The target was a single-stranded DNA-binding protein from Cyanophyceae, one of a family that protects exposed DNA strands during replication and repair. The site was a largely hydrophobic patch on its β-strands and neighbouring loops, with charged residues close by.

Target sequence: MNNVMIIGHLGGDPEVKYFESGACTSRMLVYLNERYMKNGERQESTHRIPVEVWGKSAEYVANYLRQGSHVAVMGSLTEARWTDQATGENRSRLMVKALRVDNLTPKAGDQANDDNDGYEDEEF

Starting minibinder, 64 residues: GNENLSPMDLALLLIKTWKRLVKAGKSKKETMRTLRKIIEKQKNLSKEDYEQMMEVARELVAIQ

Folding the sequences together gives this model.
């Protein structure tokens, strides 16, 4: 079992990449705040979570999400690996491979109409 | 049926409900009340899962 759910906001615009095969990926950095108690006092930590999504959701993310967008991400932990070009070192980090990205950012004109978020209204 | 949701399915229900309530123009107070009621209907949540779901609800309302 490998399931992750996070809620936060984008630290920058999504980075989209199109491949010659027609495949599409979007990468984003999700900022999330964690609140907890330590010695009876409220504490807060900020975490920056790299997220990658593929396919139709990647196109949605690229077209409709921006720095500051609020999102819910559901997916799994994966390990991204690469070689650092400057040093030749093998590098890795954990990231989330998203199965679903929900846009939680309310729009001023969105109260009564469908928006481009319609897949979430119909797919359950 | 909504009384024995997995934590993930419960979180999805909270998000879906929140989106509907925001679209309907509900207040933060009304929204929080509704989301709490959904969580409290669950019969088999651990204390940890209950607290996590309450935090999800608070985060959603904070966005509103």
């Amino acid at each position: 079992m490998n399931n992750v759910m996070i809620i936060g906001h984008l630290g920058g615009d999504p980075e989209v990449k199109y491949f010659e095969s027609g495949a599409c990926t979007s990468r984003m950095l999700v900022y999330l705040n964690e609140r907890y108690m330590k010695n009876g006092e409220r504490q807060e930590s900020t975490h920056r979570i790299p997220v990658e999504v593929w396919g139709k959701s990647a196109e949605y993310v690229a077209n409709y999400l921006r720095q500051g967008s609020h999102v819910a991400v559901m997916g799994s932990l994966t390990e991204a690996r690469w070689t650092d070009q400057a040093t030749g070192e093998n590098r890795s980090r954990l990231m989330v491979k998203a199965l679903r990205v929900d846009n939680l950012t309310p729009k001023a004109g969105d109260q009564a109409n469908d928006d481009n978020d319609g897949y979430e209204d119909e797919e359950f | 049926g909504n009384e024995n949701l997995s934590p993930m399915d419960l979180a999805l229900l909270l998000i879906k409900t929140w989106k509907r309530l925001v679209k309907a123009g509900k207040s933060k107070k009304e929204t929080m009340r509704t989301l709490r009621k959904i969580i409290e209907k669950q019969k088999n949540l651990s204390k940890e899962d209950y607290e996590q779901m309450m935090e999800v609800a608070r985060e959603l309302v904070a966005i509103q």

At the outset, binder helix 1 laid Met8, Ala11, Leu12 and Ile15 over the area around target Met5 and Met74, with Trp18 on target Leu104. Helix 3 met target Ile7, and the binder's tail reached target His70, Leu104 and Pro106. All structures and binding effects here were computed, not measured.

The first variant, p.Val56Trp + p.Glu59Trp, changed helix 3, where Val56 rested on target Ile7 and Glu59 grazed target Ile7 and Asn33. Taken as a whole, it was predicted to bind less tightly than the starting design, which remained the running best. No reliable pose emerged, perhaps because two indole rings were too bulky for this surface.

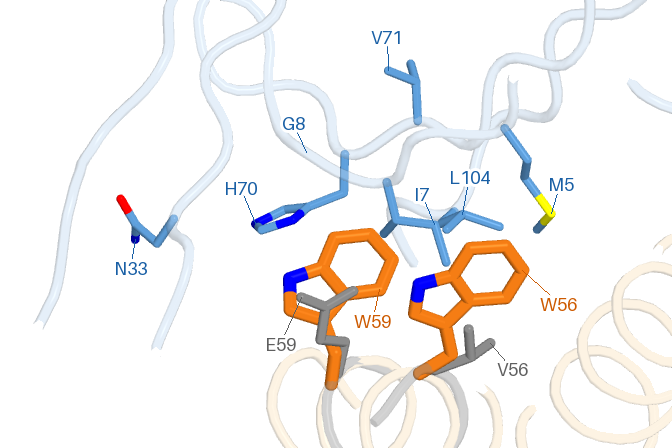
p.Val56Trp + p.Glu59Trp laid onto the earlier pose, with old side chains gray, new ones orange, and target residues including Ile7, Asn33 and His70 blue. These views use one predicted model apiece and draw its polar contacts as dashes; the text follows the consensus of the predictions, so the two can differ.

In p.Leu12Met + p.Glu59Ile + p.Leu60Tyr, the old Leu12 lay against target Met74, while on helix 3 Glu59 skimmed target Ile7 and Asn33, and Leu60 target Leu104. Introduced together, the changes impaired modelled binding and were dropped. The binder could not be placed with confidence, so no contact explained the loss.

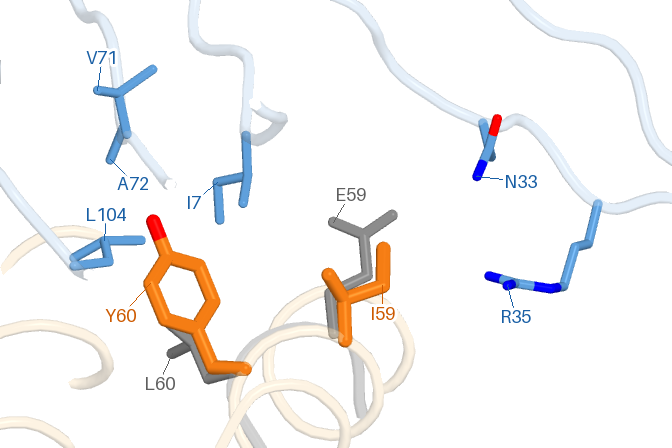
p.Leu60Tyr + p.Glu59Ile laid onto the earlier pose, near target Ile7, Asn33 and Leu104.

Next came p.Trp18Tyr + p.Lys29Arg. Trp18 leaned on target Leu104, whereas Lys29, in helix 2, had no lasting contact. The binder was now expected to bind more readily, and became the running best. Tyr18 only brushed Leu104 and Arg29 stayed free, but binder Ile15 gained target Ala72 and Asp102, and binder Lys19 reached Leu104. The smaller ring may have let helix 1 settle closer, though neither change was tried alone.

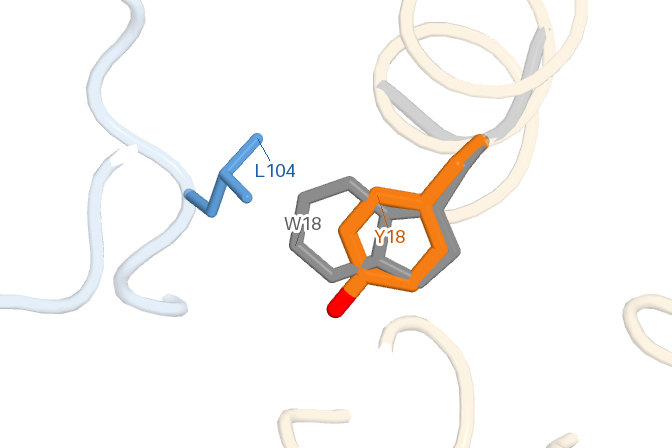
p.Trp18Tyr beside target Leu104, with the old binder laid onto the new pose.

The change p.Leu60Ile replaced a helix 3 leucine that by now sat on target Ile7. Set against the running best, this variant was a far stronger predicted binder, and it was kept. Ile60 still met Ile7, but the pose shifted. Binder Tyr18 hydrogen-bonded to the backbone of target Leu104, and binder Val22 and Glu59 settled on target Pro106 and Ile7, respectively. Binder Lys19 and Ile63 let go of Leu104, and Ile63 also left target His70. Isoleucine branches nearer the backbone than leucine, and that shape probably seated both helices better.

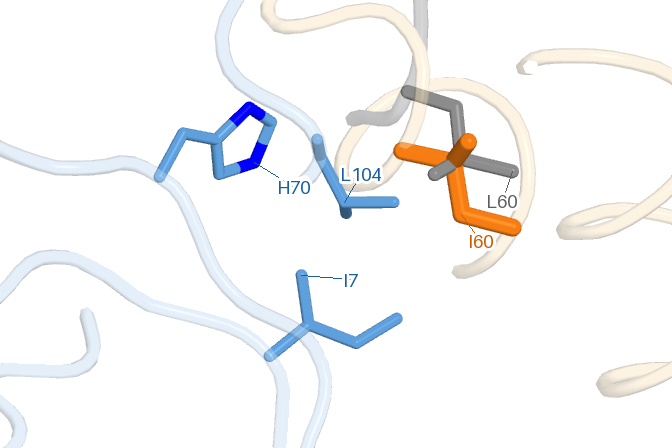
p.Leu60Ile with target Ile7, His70 and Leu104.

On helix 1, p.Leu12Trp + p.Ile15Val + p.Val22Ser replaced a leucine touching target Met5, Met74 and Arg100, an isoleucine touching target Met5, Ala72 and Asp102, and a valine on target Pro106. According to the prediction, the binder became far worse at holding the target. Trp12 spread onto target Ala72, Val73 and Asp102, Ser22 hydrogen-bonded to target Asp110, and binder Lys28 paired with target Asp114. However, Val15 lost Met5, Ser22 lost Pro106, and binder Met8 and Glu59 came off target Met74 and Ile7. The added contacts apparently did not repay the lost hydrophobic fit.

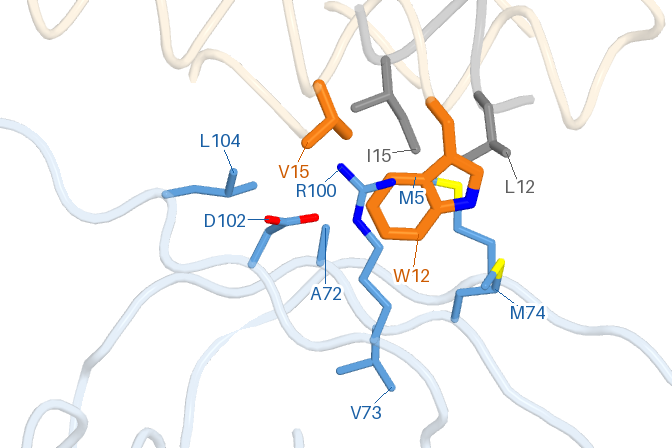
p.Leu12Trp + p.Ile15Val among target Met5, Ala72, Met74, Arg100 and Asp102.

With p.Met8Lys + p.Val22Ala, the residues replaced were Met8, which covered target Asn3, Val4, Met5 and Met74, and Val22, on target Pro106. The model suggested that this variant might well bind less tightly than the running best. Lys8 merely grazed Asn3 and Met74, and Ala22 grazed target Asp110. Either a charge on the greasy patch or the shorter reach toward Pro106 could have been responsible.

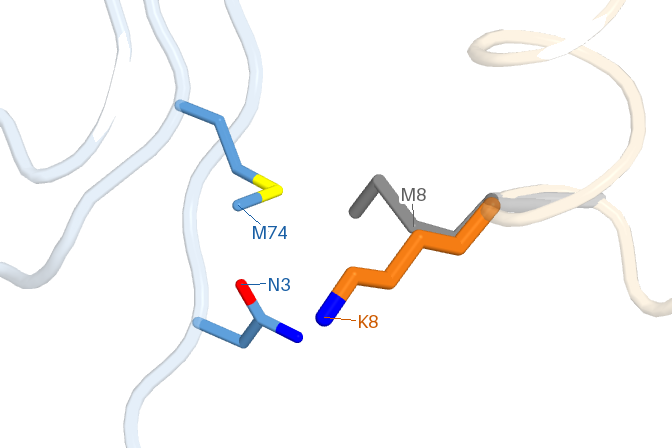
p.Met8Lys near target Asn3 and Met74, with the old binder laid onto the new pose.

The change p.Gln52Met fell on a helix 3 glutamine with no stable partner on the target. Introduced into this binder, it had essentially no effect on computed binding and was not kept. The methionine found no partner either, so its hydrophobicity presumably went unused.

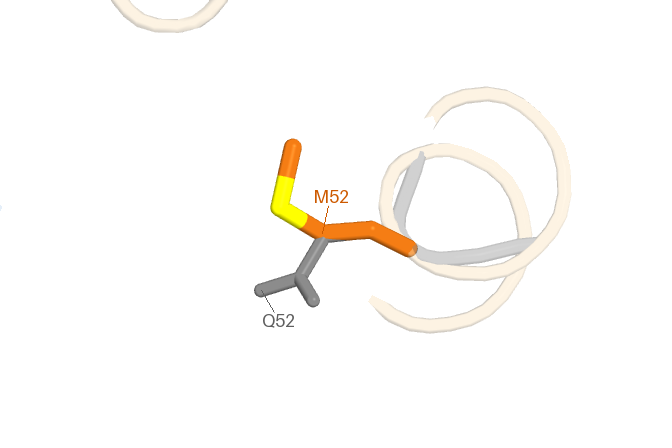
p.Gln52Met, with the old binder laid onto the new pose and no target residue close enough to draw.

In p.Leu12Ala + p.Ile15Thr, both old residues touched target Met5, with Leu12 also on target Met74 and Arg100, and Ile15 on target Ala72 and Asp102. The binder was now predicted to bind far less readily. Ala12 retained only Met74 and Thr15 only Asp102, while binder Val22 lost target Pro106. The smaller side chains probably left Met5 poorly covered in the middle of the interface.

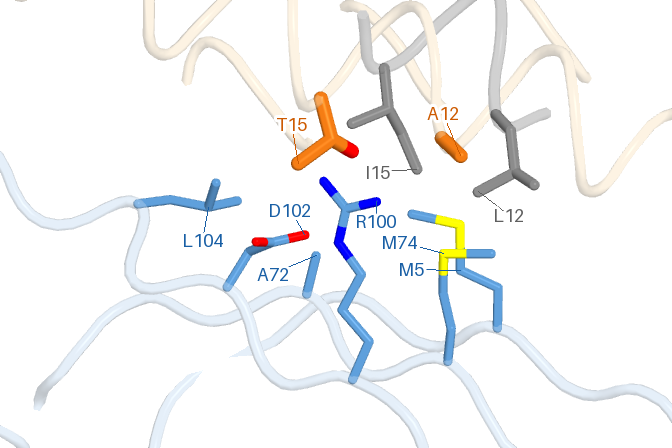
p.Ile15Thr + p.Leu12Ala facing target Met5, Ala72, Met74 and Asp102.

The pair p.Met8His + p.Leu12Gln replaced the helix 1 residues that shared target Met5 and Met74. Against the running best, it was a weaker binder in the model. His8 kept only Met74, and Gln12 scarcely reached it. Polar groups are costly to bury without hydrogen-bond partners, which likely made them poor company for the target's methionines.

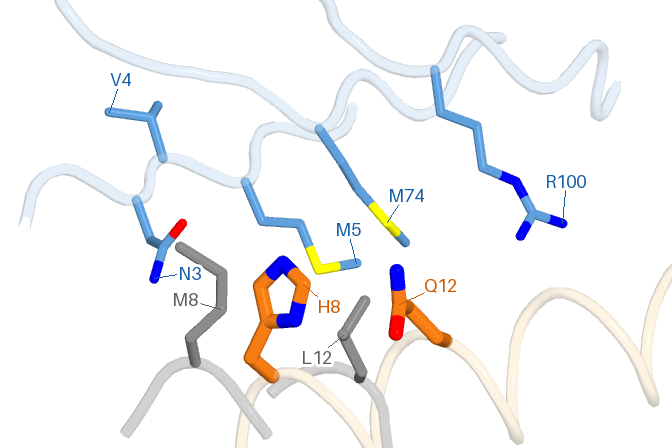
p.Met8His + p.Leu12Gln with target Asn3, Val4, Met5, Met74 and Arg100.

Then came p.Glu48Ala + p.Glu59Leu + p.Ala62Gly. In helix 3, Glu48 had no persistent contact, while Glu59 lay on target Ile7 and made a backbone hydrogen bond to target His70. Ala62, in the following loop, brushed His70. By the prediction, the binder became better at holding the target, and all three changes were carried forward. The contacts stayed the same and so did not explain the gain. Leucine plausibly suited Ile7 better than a carboxylate did, but its share was not isolated.

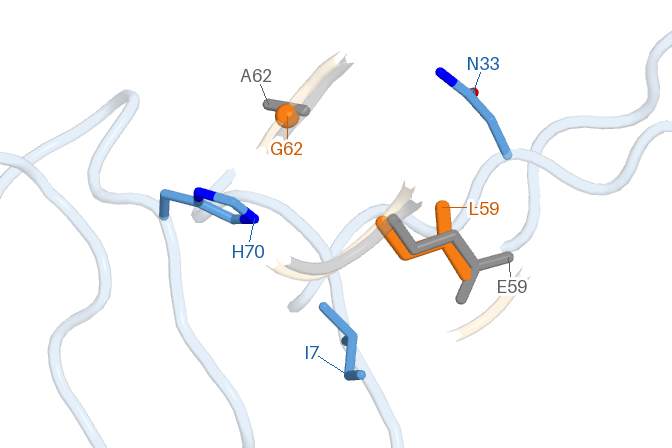
p.Glu59Leu + p.Ala62Gly near target Ile7, Asn33 and His70.

The variant p.Met8Tyr + p.Leu13Lys + p.Leu59Glu altered Met8, on target Asn3, Val4, Met5 and Met74; Leu13, an unengaged helix 1 residue; and Leu59, by target Ile7 and His70. Taken together, the changes were expected to loosen binding relative to the running best. Tyr8 lost Val4, Lys13 stayed unengaged, and Glu59 kept the leucine's contacts. A rigid ring may have fitted less well than flexible methionine, or the charge returning beside Ile7 may have cost something.

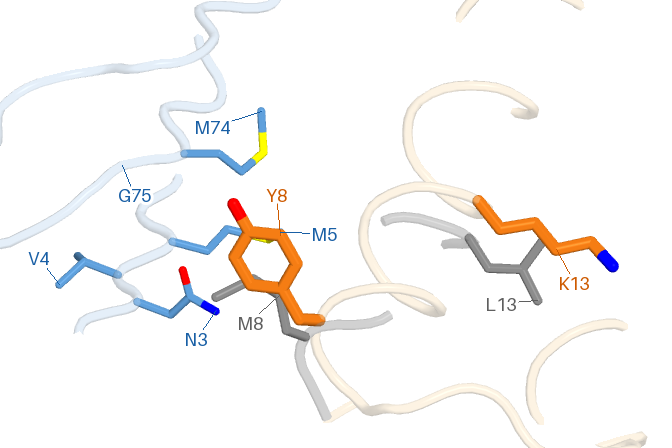
p.Met8Tyr + p.Leu13Lys with target Asn3, Val4, Met5 and Met74.

In the binder's N-terminal loop, p.Asn2Leu replaced a residue that held nothing on the target. Once introduced, it left predicted binding about the same and was not retained. Leu2 also made no lasting contact, probably lying too far from the site.

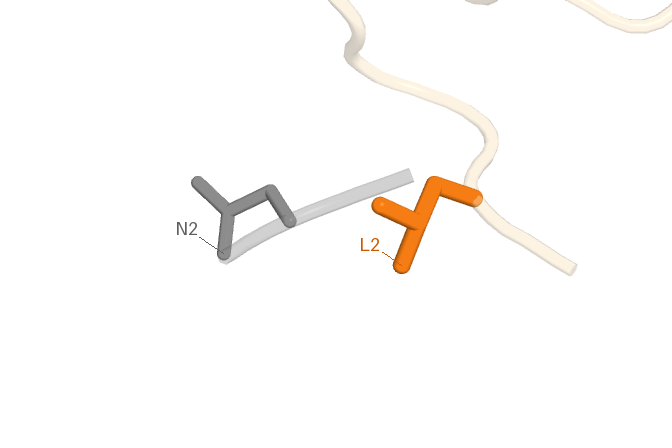
p.Asn2Leu, with the old binder laid onto the new pose and no target residue in range.

The combination p.Leu59Glu + p.Ile60Leu restored the starting residues at two helix 3 positions resting on target Ile7. In the model, the binder now bound far less readily. Both still touched Ile7, but the pose moved: Glu59 lacked the backbone hydrogen bond to target His70, binder Leu60 and Lys19 met target Leu104, and binder Val22 left target Pro106. This partly undid the rearrangement seen with p.Leu60Ile, supporting the idea that position 60 set the binder's seating.

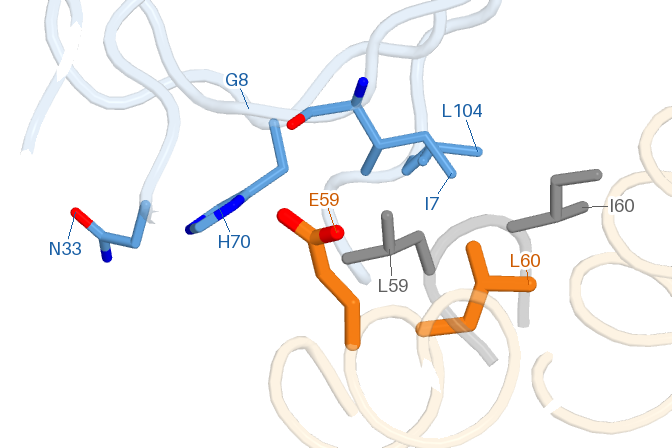
p.Leu59Glu + p.Ile60Leu beside target Ile7, His70 and Leu104.

The single change p.Ile60Phe put an aromatic ring where isoleucine met target Ile7. Compared with the running best, the variant was computed to be a far weaker binder. It had no dependable pose, so its contacts were unknown. With leucine also disfavored, the position seemed to require a particular shape as well as hydrophobicity.

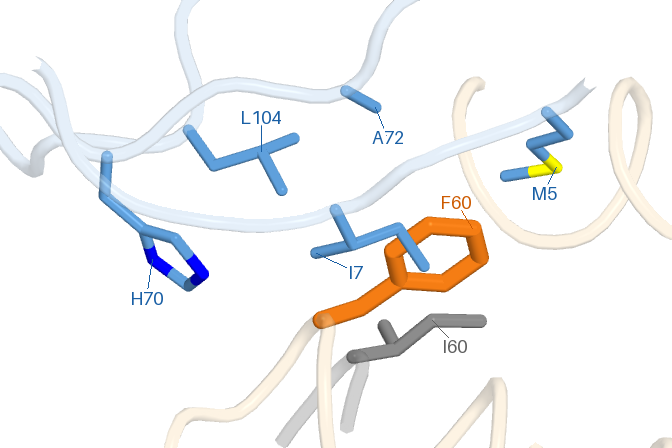
p.Ile60Phe among target Met5, Ile7, His70, Ala72 and Leu104.

Also on helix 3, p.Glu55Ser replaced a glutamate salt-bridged to target Arg35. The prediction made the binder no better or worse at holding the target, and Glu55 stayed. Ser55 had no stable contact, but binder Gln64 picked up a hydrogen bond to Arg35. That may have compensated, or the bridge may have been worth little, as exposed ion pairs often are.

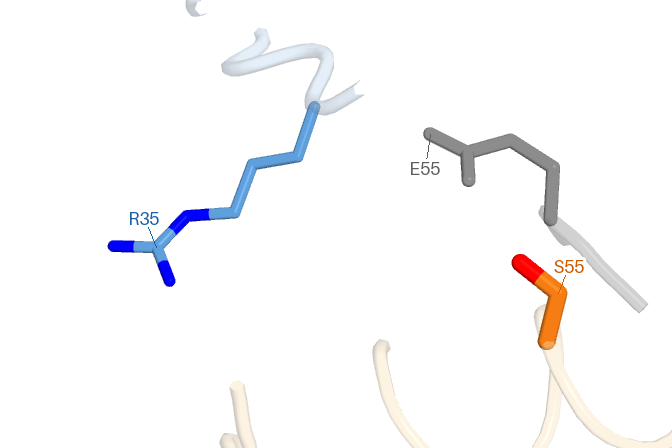
p.Glu55Ser beside target Arg35.

In p.Lys19Leu + p.Lys23Arg + p.Glu55Asp, helix 1's Lys19 had lain against target Asp102 in a salt bridge, Lys23 had skimmed target Asp110, and Glu55 had paired with target Arg35. As a whole, the variant was predicted to bind far less tightly than the running best. Leu19 still touched Asp102, but Arg23 and Asp55 held nothing, the pose shifted, and binder Leu59 left target Ile7. Since serine had been tolerated at 55, a likely cause was leucine covering Asp102 without balancing its charge, although this was not tested alone.

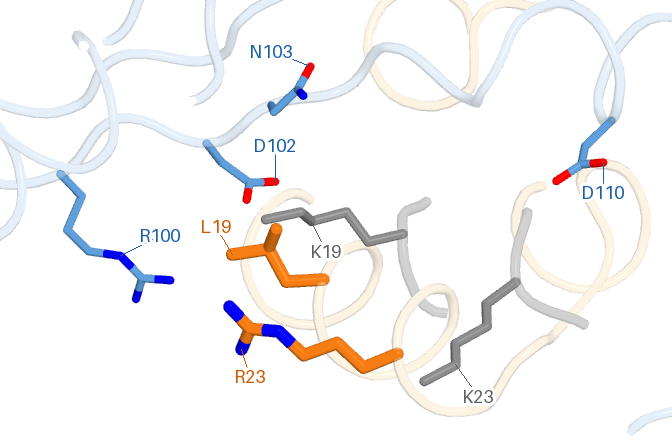
p.Lys19Leu + p.Lys23Arg with target Arg100, Asp102, Asn103 and Asp110.

On its own, p.Lys23Arg replaced the helix 1 lysine that lightly touched target Asp110. Introduced into the running best, it had no appreciable effect on modelled binding and was not kept. Arg23 formed no lasting contact, and its neutrality pointed to the other changes as the source of the preceding loss.

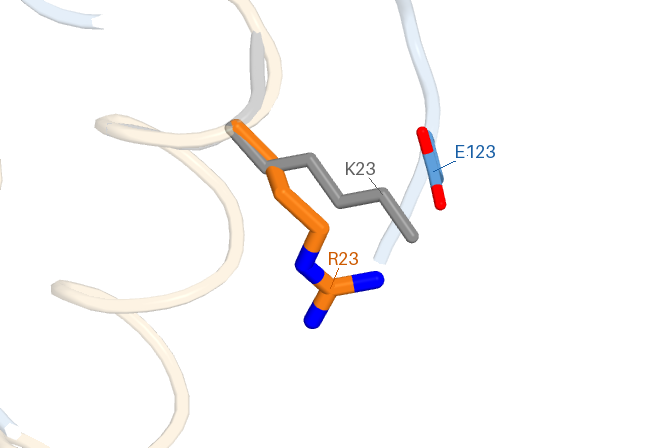
p.Lys23Arg and target Glu123, with the old binder laid onto the new pose.

The changes p.Lys41Arg + p.Gln42Asn lay in helix 2 and the loop after it, where neither old residue engaged the target. The binder was expected to bind much as before, so the running best stood. The new residues were also unengaged. Elsewhere, binder Arg29 gained a backbone hydrogen bond to target Asp114 and binder Met8 lost target Asn3, differences that were apparently minor or offsetting.

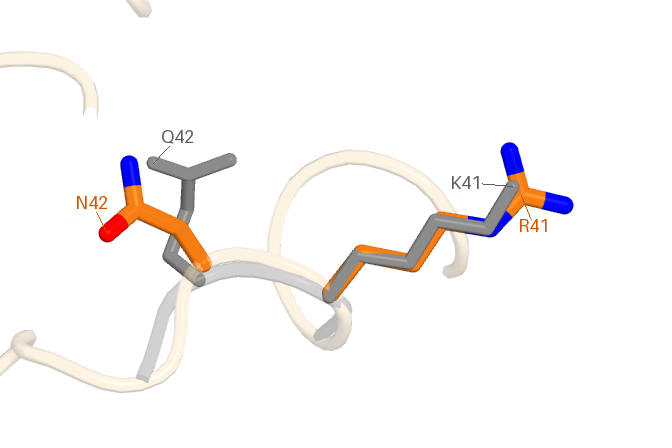
p.Lys41Arg + p.Gln42Asn, with the old binder laid onto the new pose and no target residue near enough to show.

With p.Glu3Asp + p.Leu13Tyr, the old residues, in the N-terminal loop and helix 1, had no regular target partners. Set against the running best, this was an equivalent binder by prediction and was not adopted. Neither replacement found a partner, and again binder Arg29 gained target Asp114 while binder Met8 lost target Asn3. Both changed positions seemed to lie outside the binding face.

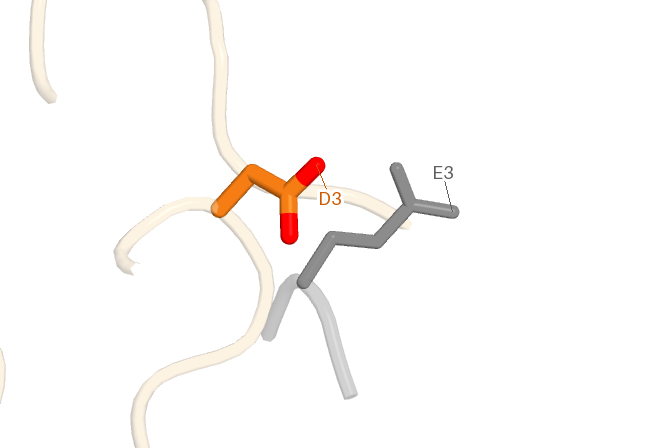
p.Glu3Asp, with the old binder laid onto the new pose and no target residue within drawing distance.

The best design overall carried p.Trp18Tyr + p.Lys29Arg + p.Glu48Ala + p.Glu59Leu + p.Leu60Ile + p.Ala62Gly. It was predicted to bind far better than the start, with a confidently modelled interface.

Final sequence: GNENLSPMDLALLLIKTYKRLVKAGKSKRETMRTLRKIIEKQKNLSKADYEQMMEVARLIVGIQ

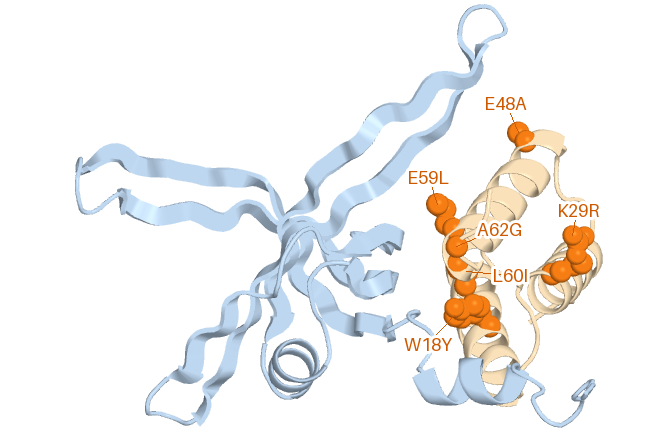
The whole final complex, with the target pale blue, the binder pale orange, and side chains that differ from the start as orange spheres.

For this target, the predictions favored closely fitting, nonaromatic hydrophobic side chains over the strands. On binder helix 1, that meant Met8, Leu12 and Ile15 covering target Met5, Ala72 and Met74. On helix 3, it meant Leu59 and Ile60 against target Ile7, with the β-branched Ile60 best supported by single changes. Around this core, the favored design placed Tyr18 in a hydrogen bond to the backbone of target Leu104, a positive Lys19 against target Asp102, and Val22 on target Pro106.

The predictions argued against leucine or an aromatic ring at binder position 60. Less directly, because the changes came in groups, they disfavored tryptophans at 56 and 59, polar or aromatic residues at 8 and 12, smaller side chains at 12, 15 and 22, and loss of the charge at 19. The salt bridge from binder Glu55 appeared dispensable, and changes confined to positions off the binding face brought no predicted gain.